Engineer: The target is large ribosomal subunit protein uL24: MKSLKIKKGDRVKVIAGNDKGAIGEVLSVDPARERVVVEGVNIRKHHRRDMPTPQGGTTKGGIISSEAPIHVSNVQLVTKIDGKDVVTRVGYRRVDVTKRRPDGSEYAAQRSVRYLKKEEAK

The starting antibody Fv, numbered sequentially along each chain, is: VH: EVQLVESGGGLVQPGGSLRLSCAASGFNSSLPWMHWVRQAPGKGLEWVASIDKYEGITYYADSVKGRFTISADTSKNTAYLQMNSLRAEDTAVYYCARLHPYIVDGELHIKSYWGQGTLVTVSS VL: DIQMTQSPSSLSASVGDRVTITCRASQDISNYLAWYQQKPGKAPKLLIYSASSLQSGVPSRFSGSRSGTDFTLTISSLQPEDFATYYCQQYINGPPSITFGQGTKVEIK

The two are predicted to dock like this:
Amino acid sequence: MKSLKIKKGDRVKVIAGNDKGAIGEVLSVDPARERVVVEGVNIRKHHRRDMPTPQGGTTKGGIISSEAPIHVSNVQLVTKIDGKDVVTRVGYRRVDVTKRRPDGSEYAAQRSVRYLKKEEAK
Amino acid sequence: EVQLVESGGGLVQPGGSLRLSCAASGFNSSLPWMHWVRQAPGKGLEWVASIDKYEGITYYADSVKGRFTISADTSKNTAYLQMNSLRAEDTAVYYCARLHPYIVDGELHIKSYWGQGTLVTVSS
Amino acid sequence: DIQMTQSPSSLSASVGDRVTITCRASQDISNYLAWYQQKPGKAPKLLIYSASSLQSGVPSRFSGSRSGTDFTLTISSLQPEDFATYYCQQYINGPPSITFGQGTKVEIK
């Protein structure tokens, strides 16, 4: 299975296409298609139909503008440094944790924790 | 950082007028919706008005139709609420909000952003 | 118009209690219901969207469920910071027809 460096909740800058230069939060990630949905980016209109109700009436439909997926190659991770959005790379560090065996005993171990390199420069 | 800041609240007499502003920063300008939601002292949240600032479509709660007007200035990323013919029951904290629905795998999700609120008091 | 009827209007509970709040929609809204927490003097905070999906950063003691037009917010073990007012909100048709429940105040016993 493919794994992406970009996670839901990250802030990214669009580097290509009609939304080039836009900065937004990642709303969802599709690793298999290498796509992300970025808030305020690639907005498309969706016409929602009127829907029947159990009481025999209808719930009125409408128009919702929502983000369509874009390819991950069209975005870069950013973080705020001194009030400015700065492009950053992802790093990983090993942290100490305690794990539990099936018999209930504990042992020392490590796991990888993702971090944004520009945030750690301070 | 996304931020919404309301201004323009204050004390006004019944029948008076007041104009609220909501300045948004840190948002992508492509997001169309801005909303006003109010909360009377000790009461719940009541939706007041919404605008799609690119389509120019506005919606109002029945309690404010004909008295309140929502508008937006897309160049300033600011929404306004013009409140006319104010009544005592309009006394509330007025929140500016962006309630942003989005679609993931055919399912409708929502993300919300709120300002700090501005107090409007309608009293003799 | 879609009416959201929330119950109870208030409840008293102790730290560690399991708390359940319900919200009933006047018609089918699918899963398009959100739960908010509001503390005095603060704006509402989104807890749950799509009836049962936990917003990022919200503790796992919060959960939501749906049965038809009945929706439930559960706090499995109440903490001191959970004393607040909770609102449900439907969004089936998007921003122009968003409706809130009346709210449930959770108070310390």
């Amino acid at each position: 299975m493919k794994s992406l460096k970009i996670k839901k909740g990250d802030r990214v800058k669009v580097i290509a296409g009609n939304d080039k230069g836009a900065i937004g939060e990642v709303l969802s990630v599709d690793p298999a298609r290498e796509r992300v949905v970025v808030e305020g980016v690639n907005i498309r209109k969706h016409h929602r139909r009127d829907m029947p109700t159990p009481q025999g009436g209808t719930t009125k439909g409408g128009i919702i503008s929502s983000e369509a997926p874009i390819h991950v190659s069209n975005v870069q991770l950013v973080t705020k440094i001194d009030g400015k959005d700065v492009v950053t790379r992802v790093g990983y560090r090993r942290v100490d944790v305690t794990k539990r065996r099936p018999d209930g005993s504990e042992y020392a171990a490590q796991r990888s924790v993702r971090y944004l390199k520009k945030e750690e420069a301070k | 950082e996304v931020q919404l800041v309301e201004s323009g609240g204050g004390l006004v007499q019944p029948g008076g007028s007041l104009r609220l502003s909501c300045a948004a920063s840190g948002f992508n300008s492509s997001l169309p919706w801005m909303h006003w939601v109010r909360q009377a002292p000790g009461k719940g949240l009541e939706w007041v008005a919404s605008i799609d600032k690119y389509e120019g479509i506005t919606y109002y709660a029945d309690s404010v139709k004909g008295r309140f007007t929502i508008s937006a200035d897309t160049s300033k990323n600011t929404a306004y609420l013009q409140m006319n013919s104010l009544r005592a029951e309009d006394t509330a904290v007025y929140y500016c909000a962006r309630l942003h629905p989005y679609i993931v795998d055919g399912e409708l999700h929502i993300k919300s952003y709120w300002g700090q609120g501005t107090l409007v008091t309608v009293s003799s | 118009d879609i009416q959201m009827t929330q119950s109870p209007s208030s409840l008293s509970a102790s730290v560690g209690d399991r708390v359940t709040i319900t919200c009933r929609a006047s018609q089918d809204i699918s899963n398009y219901l959100a739960w908010y927490q509001q503390k005095p003097g603060k704006a509402p905070k989104l807890l749950i969207y799509s009836a049962s999906s936990l917003q990022s950063g919200v503790p796992s003691r919060f959960s939501g469920s749906r049965s038809g037009t009945d929706f439930t917010l559960t706090i499995s073990s109440l903490q001191p910071e959970d004393f607040a007012t909770y609102y449900c909100q439907q969004y089936i048709n998007g921003p122009p027809s968003i409706t809130f429940g009346q709210g449930t105040k959770v108070e310390i016993k």

Analyst: All structures and outcomes here come from comparing computed predictions, not from measurements.

Engineer: The first step is heavy V104N with heavy Y113K. What happens?

Analyst: Heavy V104 rests against target S28, and heavy Y113 packs against and hydrogen-bonds to target E39. The pair is expected to reduce affinity, so the starting design stays. The asparagine hydrogen-bonds to target S28, but the lysine finds no steady partner. Although heavy R98 and K111 gain salt bridges to target E39, these apparently cannot make up for the lost packing.

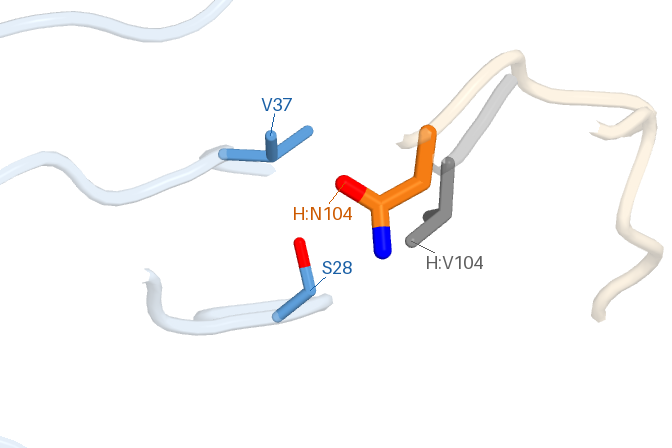
Heavy V104N is shown near target S28 and V37, with the old side chain gray, the new one orange and target residues blue. In every panel, a dashed line is a polar contact in that particular model; the text counts only contacts that most of the models share.

Engineer: What about light N93M and P96F?

Analyst: Light N93 hydrogen-bonds to the backbone of target K60, while light P96 has no stable contact. This is a better predicted binder and becomes the best design so far. The pose shifts, with the methionine lying against target R48, M51 and T59, and the phenylalanine covering target G61, G62 and I64. Glycines leave backbone exposed, which plausibly suits a flat ring, though either edit could drive the gain.

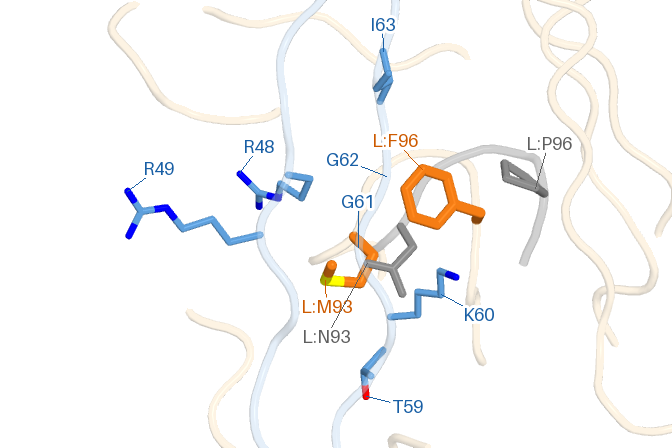
Light N93M and P96F are shown with target R48, R49 and T59 through I63.

Engineer: Building on that, how do heavy P32I and V104I fare?

Analyst: Heavy P32 touches target S65, and heavy V104 touches target S28. Predicted affinity is about the same, so neither edit is kept. Heavy I104 additionally reaches target V37, while heavy I32 loses steady contact, so gain and loss may cancel.

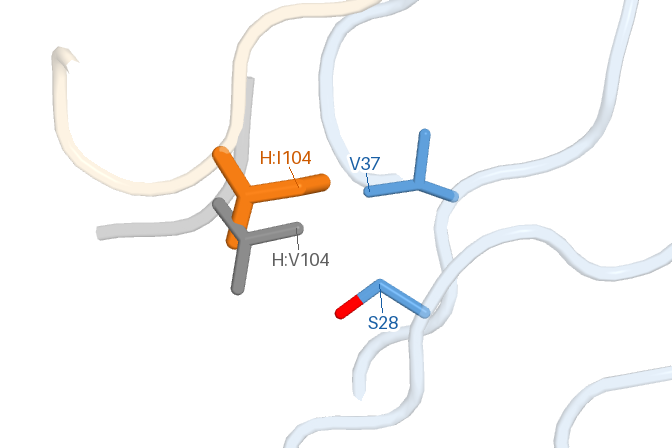
Heavy V104I is shown beside target S28 and V37.

Engineer: And heavy L108N with light Y49G?

Analyst: Heavy L108 grazes target R48, and light Y49, a framework residue, hydrogen-bonds to target K8. This step is expected to hurt badly and is dropped. Neither replacement holds a contact, and heavy P101 and I103 lose their packing on target I64 and H46, respectively. The cost may combine a missing hydrogen bond with a disturbed CDR-H3.

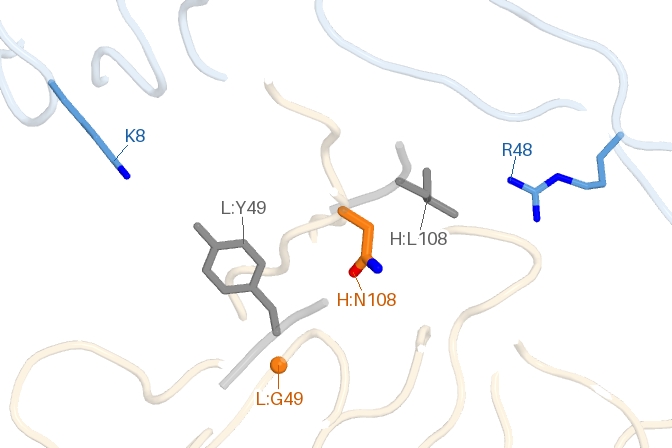
Heavy L108N and light Y49G are shown with target K8 and R48.

Engineer: What do light D28E and F96V do?

Analyst: Light D28 brushes target M51, and light F96 covers target G61, G62 and I64. The result is a poorer predicted binder and is set aside. Neither new side chain engages steadily. Valine is probably too short to span the ring's patch.

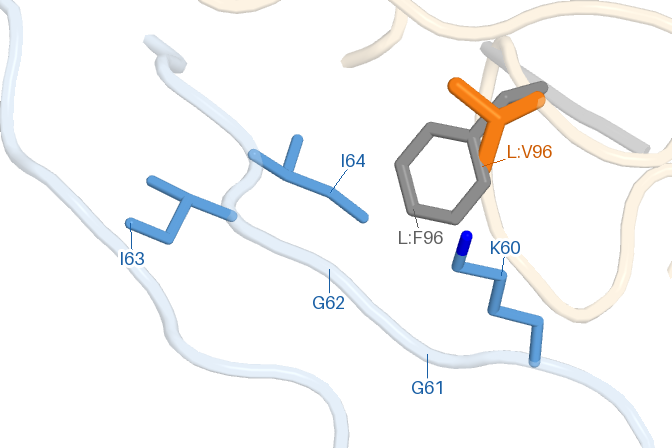
Light F96V is shown against target K60 through I64.

Engineer: Suppose heavy P32I comes with heavy P101F?

Analyst: Heavy P32, in CDR-H1, contacts target S65, and heavy P101, in CDR-H3, contacts target I64. Together the edits are expected to enhance affinity, and both carry forward. The isoleucine now meets target I43, while the phenylalanine only skims target I64, S65 and S66. These contacts do not clearly explain the gain.

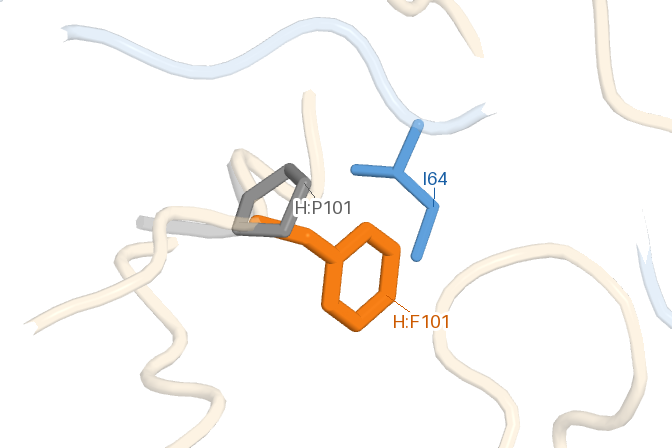
Heavy P101F is shown next to target I64.

Engineer: How about heavy F101D with light Q27N?

Analyst: Heavy F101 has only those glancing contacts, and light Q27 leans on target P54. Affinity is expected to fall sharply, so both edits are discarded. The asparagine touches target T53 and P54, but the aspartate sits by target E67, and heavy D105 comes near target D30. Repulsion between acids is a plausible cause. Heavy I103 also loses its backbone hydrogen bond to target S66.

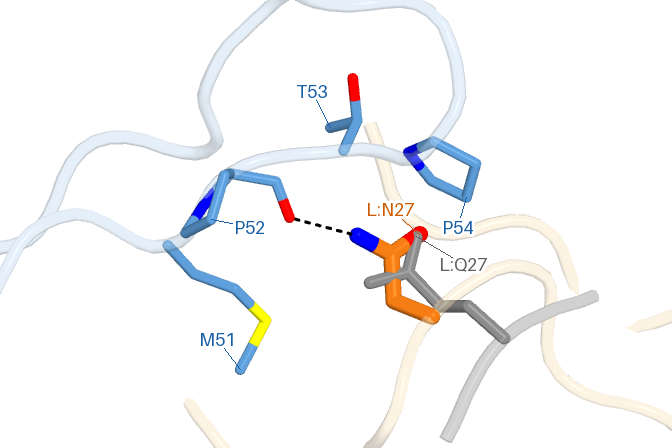
Light Q27N is shown with target M51 through P54.

Engineer: What comes of heavy Y54S and V104I?

Analyst: Heavy Y54, in CDR-H2, has no steady partner, while heavy V104 meets target S28. This step is expected to help, giving a new best design so far. The serine makes no lasting contact either, and the isoleucine spans target S28 and V37. Extra hydrophobic packing may contribute, but the same edit brought no net gain alongside heavy P32I, so it cannot take sole credit.

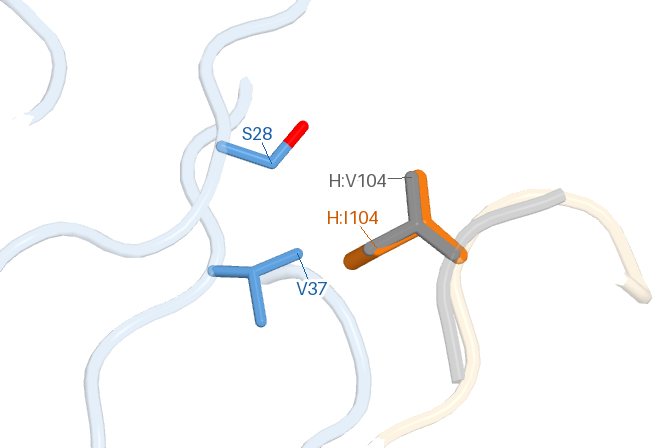
Heavy V104I is shown with target S28 and V37.

Engineer: What if heavy I103Y joins light M93Y?

Analyst: Heavy I103 packs against target H46 and S66, with a backbone hydrogen bond to the latter. Light M93 now contacts target R48, D50, M51 and T59. The variant is a poorer predicted binder and is not kept. Heavy Y103 retains the bond and packs against target H46 and I64, but light Y93 holds only target M51 and T59. A rigid ring may follow that surface less well than flexible methionine.

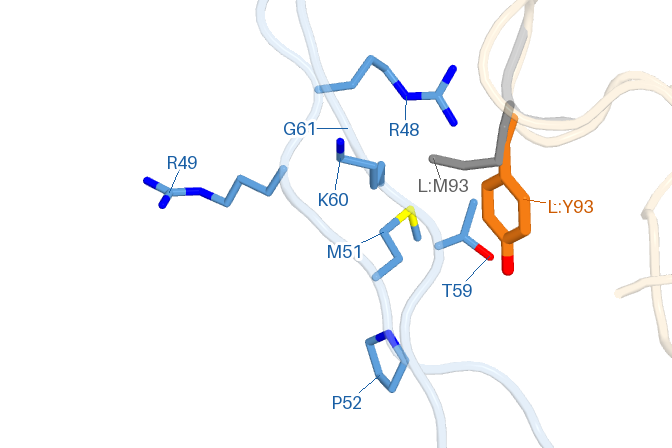
Light M93Y is shown among target residues including R48, M51 and T59.

Engineer: And heavy I103L with light S97D?

Analyst: Heavy I103 sits on target H46 and S66, and light S97 just reaches target T59. Little change in affinity is expected, so the best design so far stands. Leucine keeps the packing on target H46 and the backbone bond, and the aspartate remains marginal. The similar aliphatic side chain seems tolerated.

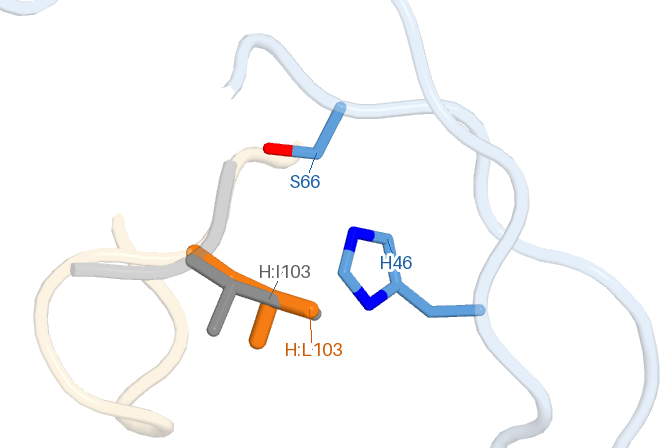
Heavy I103L is shown beside target H46 and S66.

Engineer: How do heavy I103F and light M93S compare?

Analyst: The isoleucine contacts target H46 and S66, and the methionine spans target R48, D50, M51 and T59. These edits are expected to reduce affinity and are left behind. The phenylalanine adds target I64 but loses the backbone bond, while the serine merely grazes target T59 and K60. Either loss could be responsible.

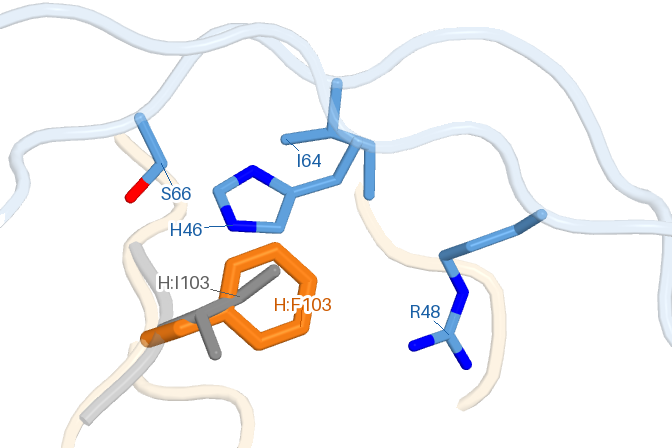
Heavy I103F is shown with target H46, R48, I64 and S66.

Engineer: What about light Y49E with light F96V?

Analyst: Light Y49 hydrogen-bonds to target K8, and light F96 lies over target G61, G62 and I64. The combination is expected to hurt and is dropped. Despite its complementary charge, the glutamate hardly reaches target K8, and the valine only brushes target K60. Both may simply be too short.

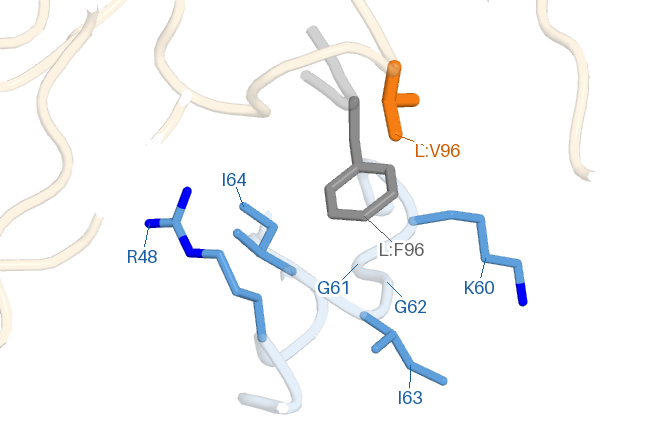
Light F96V is shown near target R48 and K60 through I64.

Engineer: And heavy I104A with light Y32T?

Analyst: Heavy I104 rests on target S28 and V37, while light Y32 skims target R48. This is a far poorer predicted binder, so neither edit stays. The alanine scarcely touches target S28, and the threonine has no stable contact. Lost packing probably matters, though the tyrosine might also support neighboring loops.

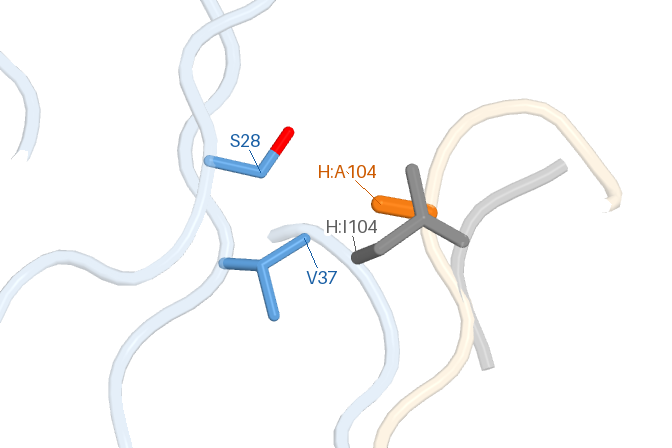
Heavy I104A is shown beside target S28 and V37.

Engineer: What happens with light F96W and S97I?

Analyst: Light F96 covers target G61, G62 and I64, and light S97 grazes target T59. Lower affinity is expected, and the pair is set aside. The tryptophan contacts target M51 and G62, the isoleucine holds nothing steadily, and light M93 loses target R48. The larger ring may fit the patch less well.

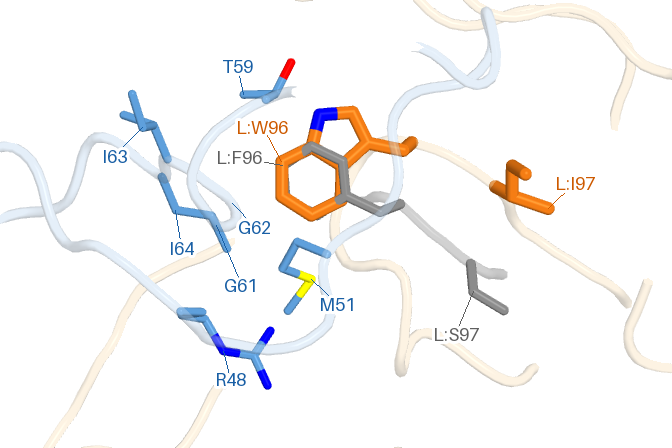
Light F96W and S97I are shown with target R48, M51, T59 and G61 through I64.

Engineer: How about heavy N28T and Y102F?

Analyst: Heavy N28 hydrogen-bonds to the backbone of target I23 and E39, and heavy Y102 leans on target L27. Predicted affinity is essentially unchanged, so neither edit is adopted. Threonine retains the bond to target I23, and phenylalanine keeps the ring contact, suggesting that the tyrosine's hydroxyl is dispensable.

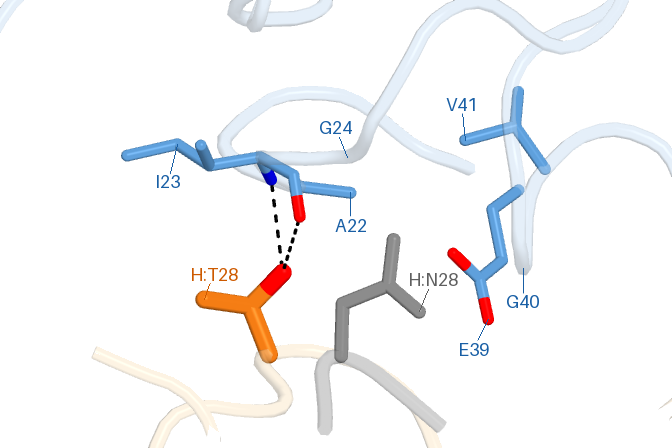
Heavy N28T is shown near target A22 through G24 and E39 through V41.

Engineer: Which design is best overall?

Analyst: The one carrying heavy P32I, Y54S, P101F and V104I with light N93M and P96F. It is a far better predicted binder than the start, with a confidently modelled interface: VH: EVQLVESGGGLVQPGGSLRLSCAASGFNSSLIWMHWVRQAPGKGLEWVASIDKSEGITYYADSVKGRFTISADTSKNTAYLQMNSLRAEDTAVYYCARLHFYIIDGELHIKSYWGQGTLVTVSS VL: DIQMTQSPSSLSASVGDRVTITCRASQDISNYLAWYQQKPGKAPKLLIYSASSLQSGVPSRFSGSRSGTDFTLTISSLQPEDFATYYCQQYIMGPFSITFGQGTKVEIK

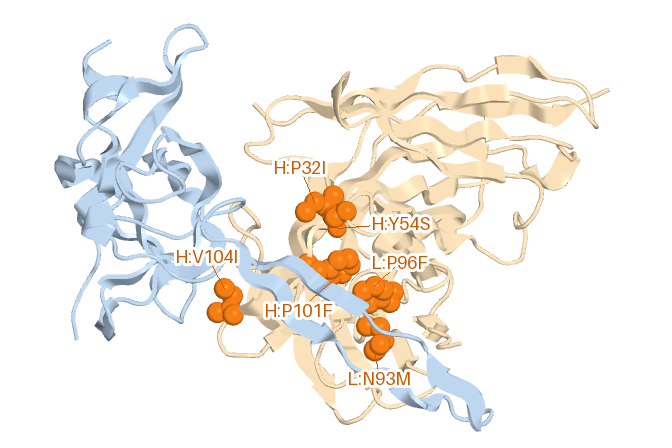
The whole final complex is shown with the target pale blue, the binder pale orange and side chains that differ from the start as orange spheres.

Engineer: So what does this target want from a binder?

Analyst: Since edits come in pairs, individual preferences are inferences. In CDR-L3, the predictions favor a flexible hydrophobic side chain at light 93, against target R48 and M51, and phenylalanine at light 96, over target G61, G62 and I64. In CDR-H3, they favor isoleucine or leucine at heavy 103, keeping its backbone bond to target S66, and isoleucine at heavy 104, reaching target V37.

They also favor retaining the polar anchors: heavy Y113 on target E39 and light Y49 on target K8. Heavy H100 bonds to target E67, and heavy K111 bridges target E25 and E39, though neither is varied. The predictions argue against shrinking the packing residues, placing bulkier rings at light 93 or 96, and putting an acid at heavy 101 beside target E67.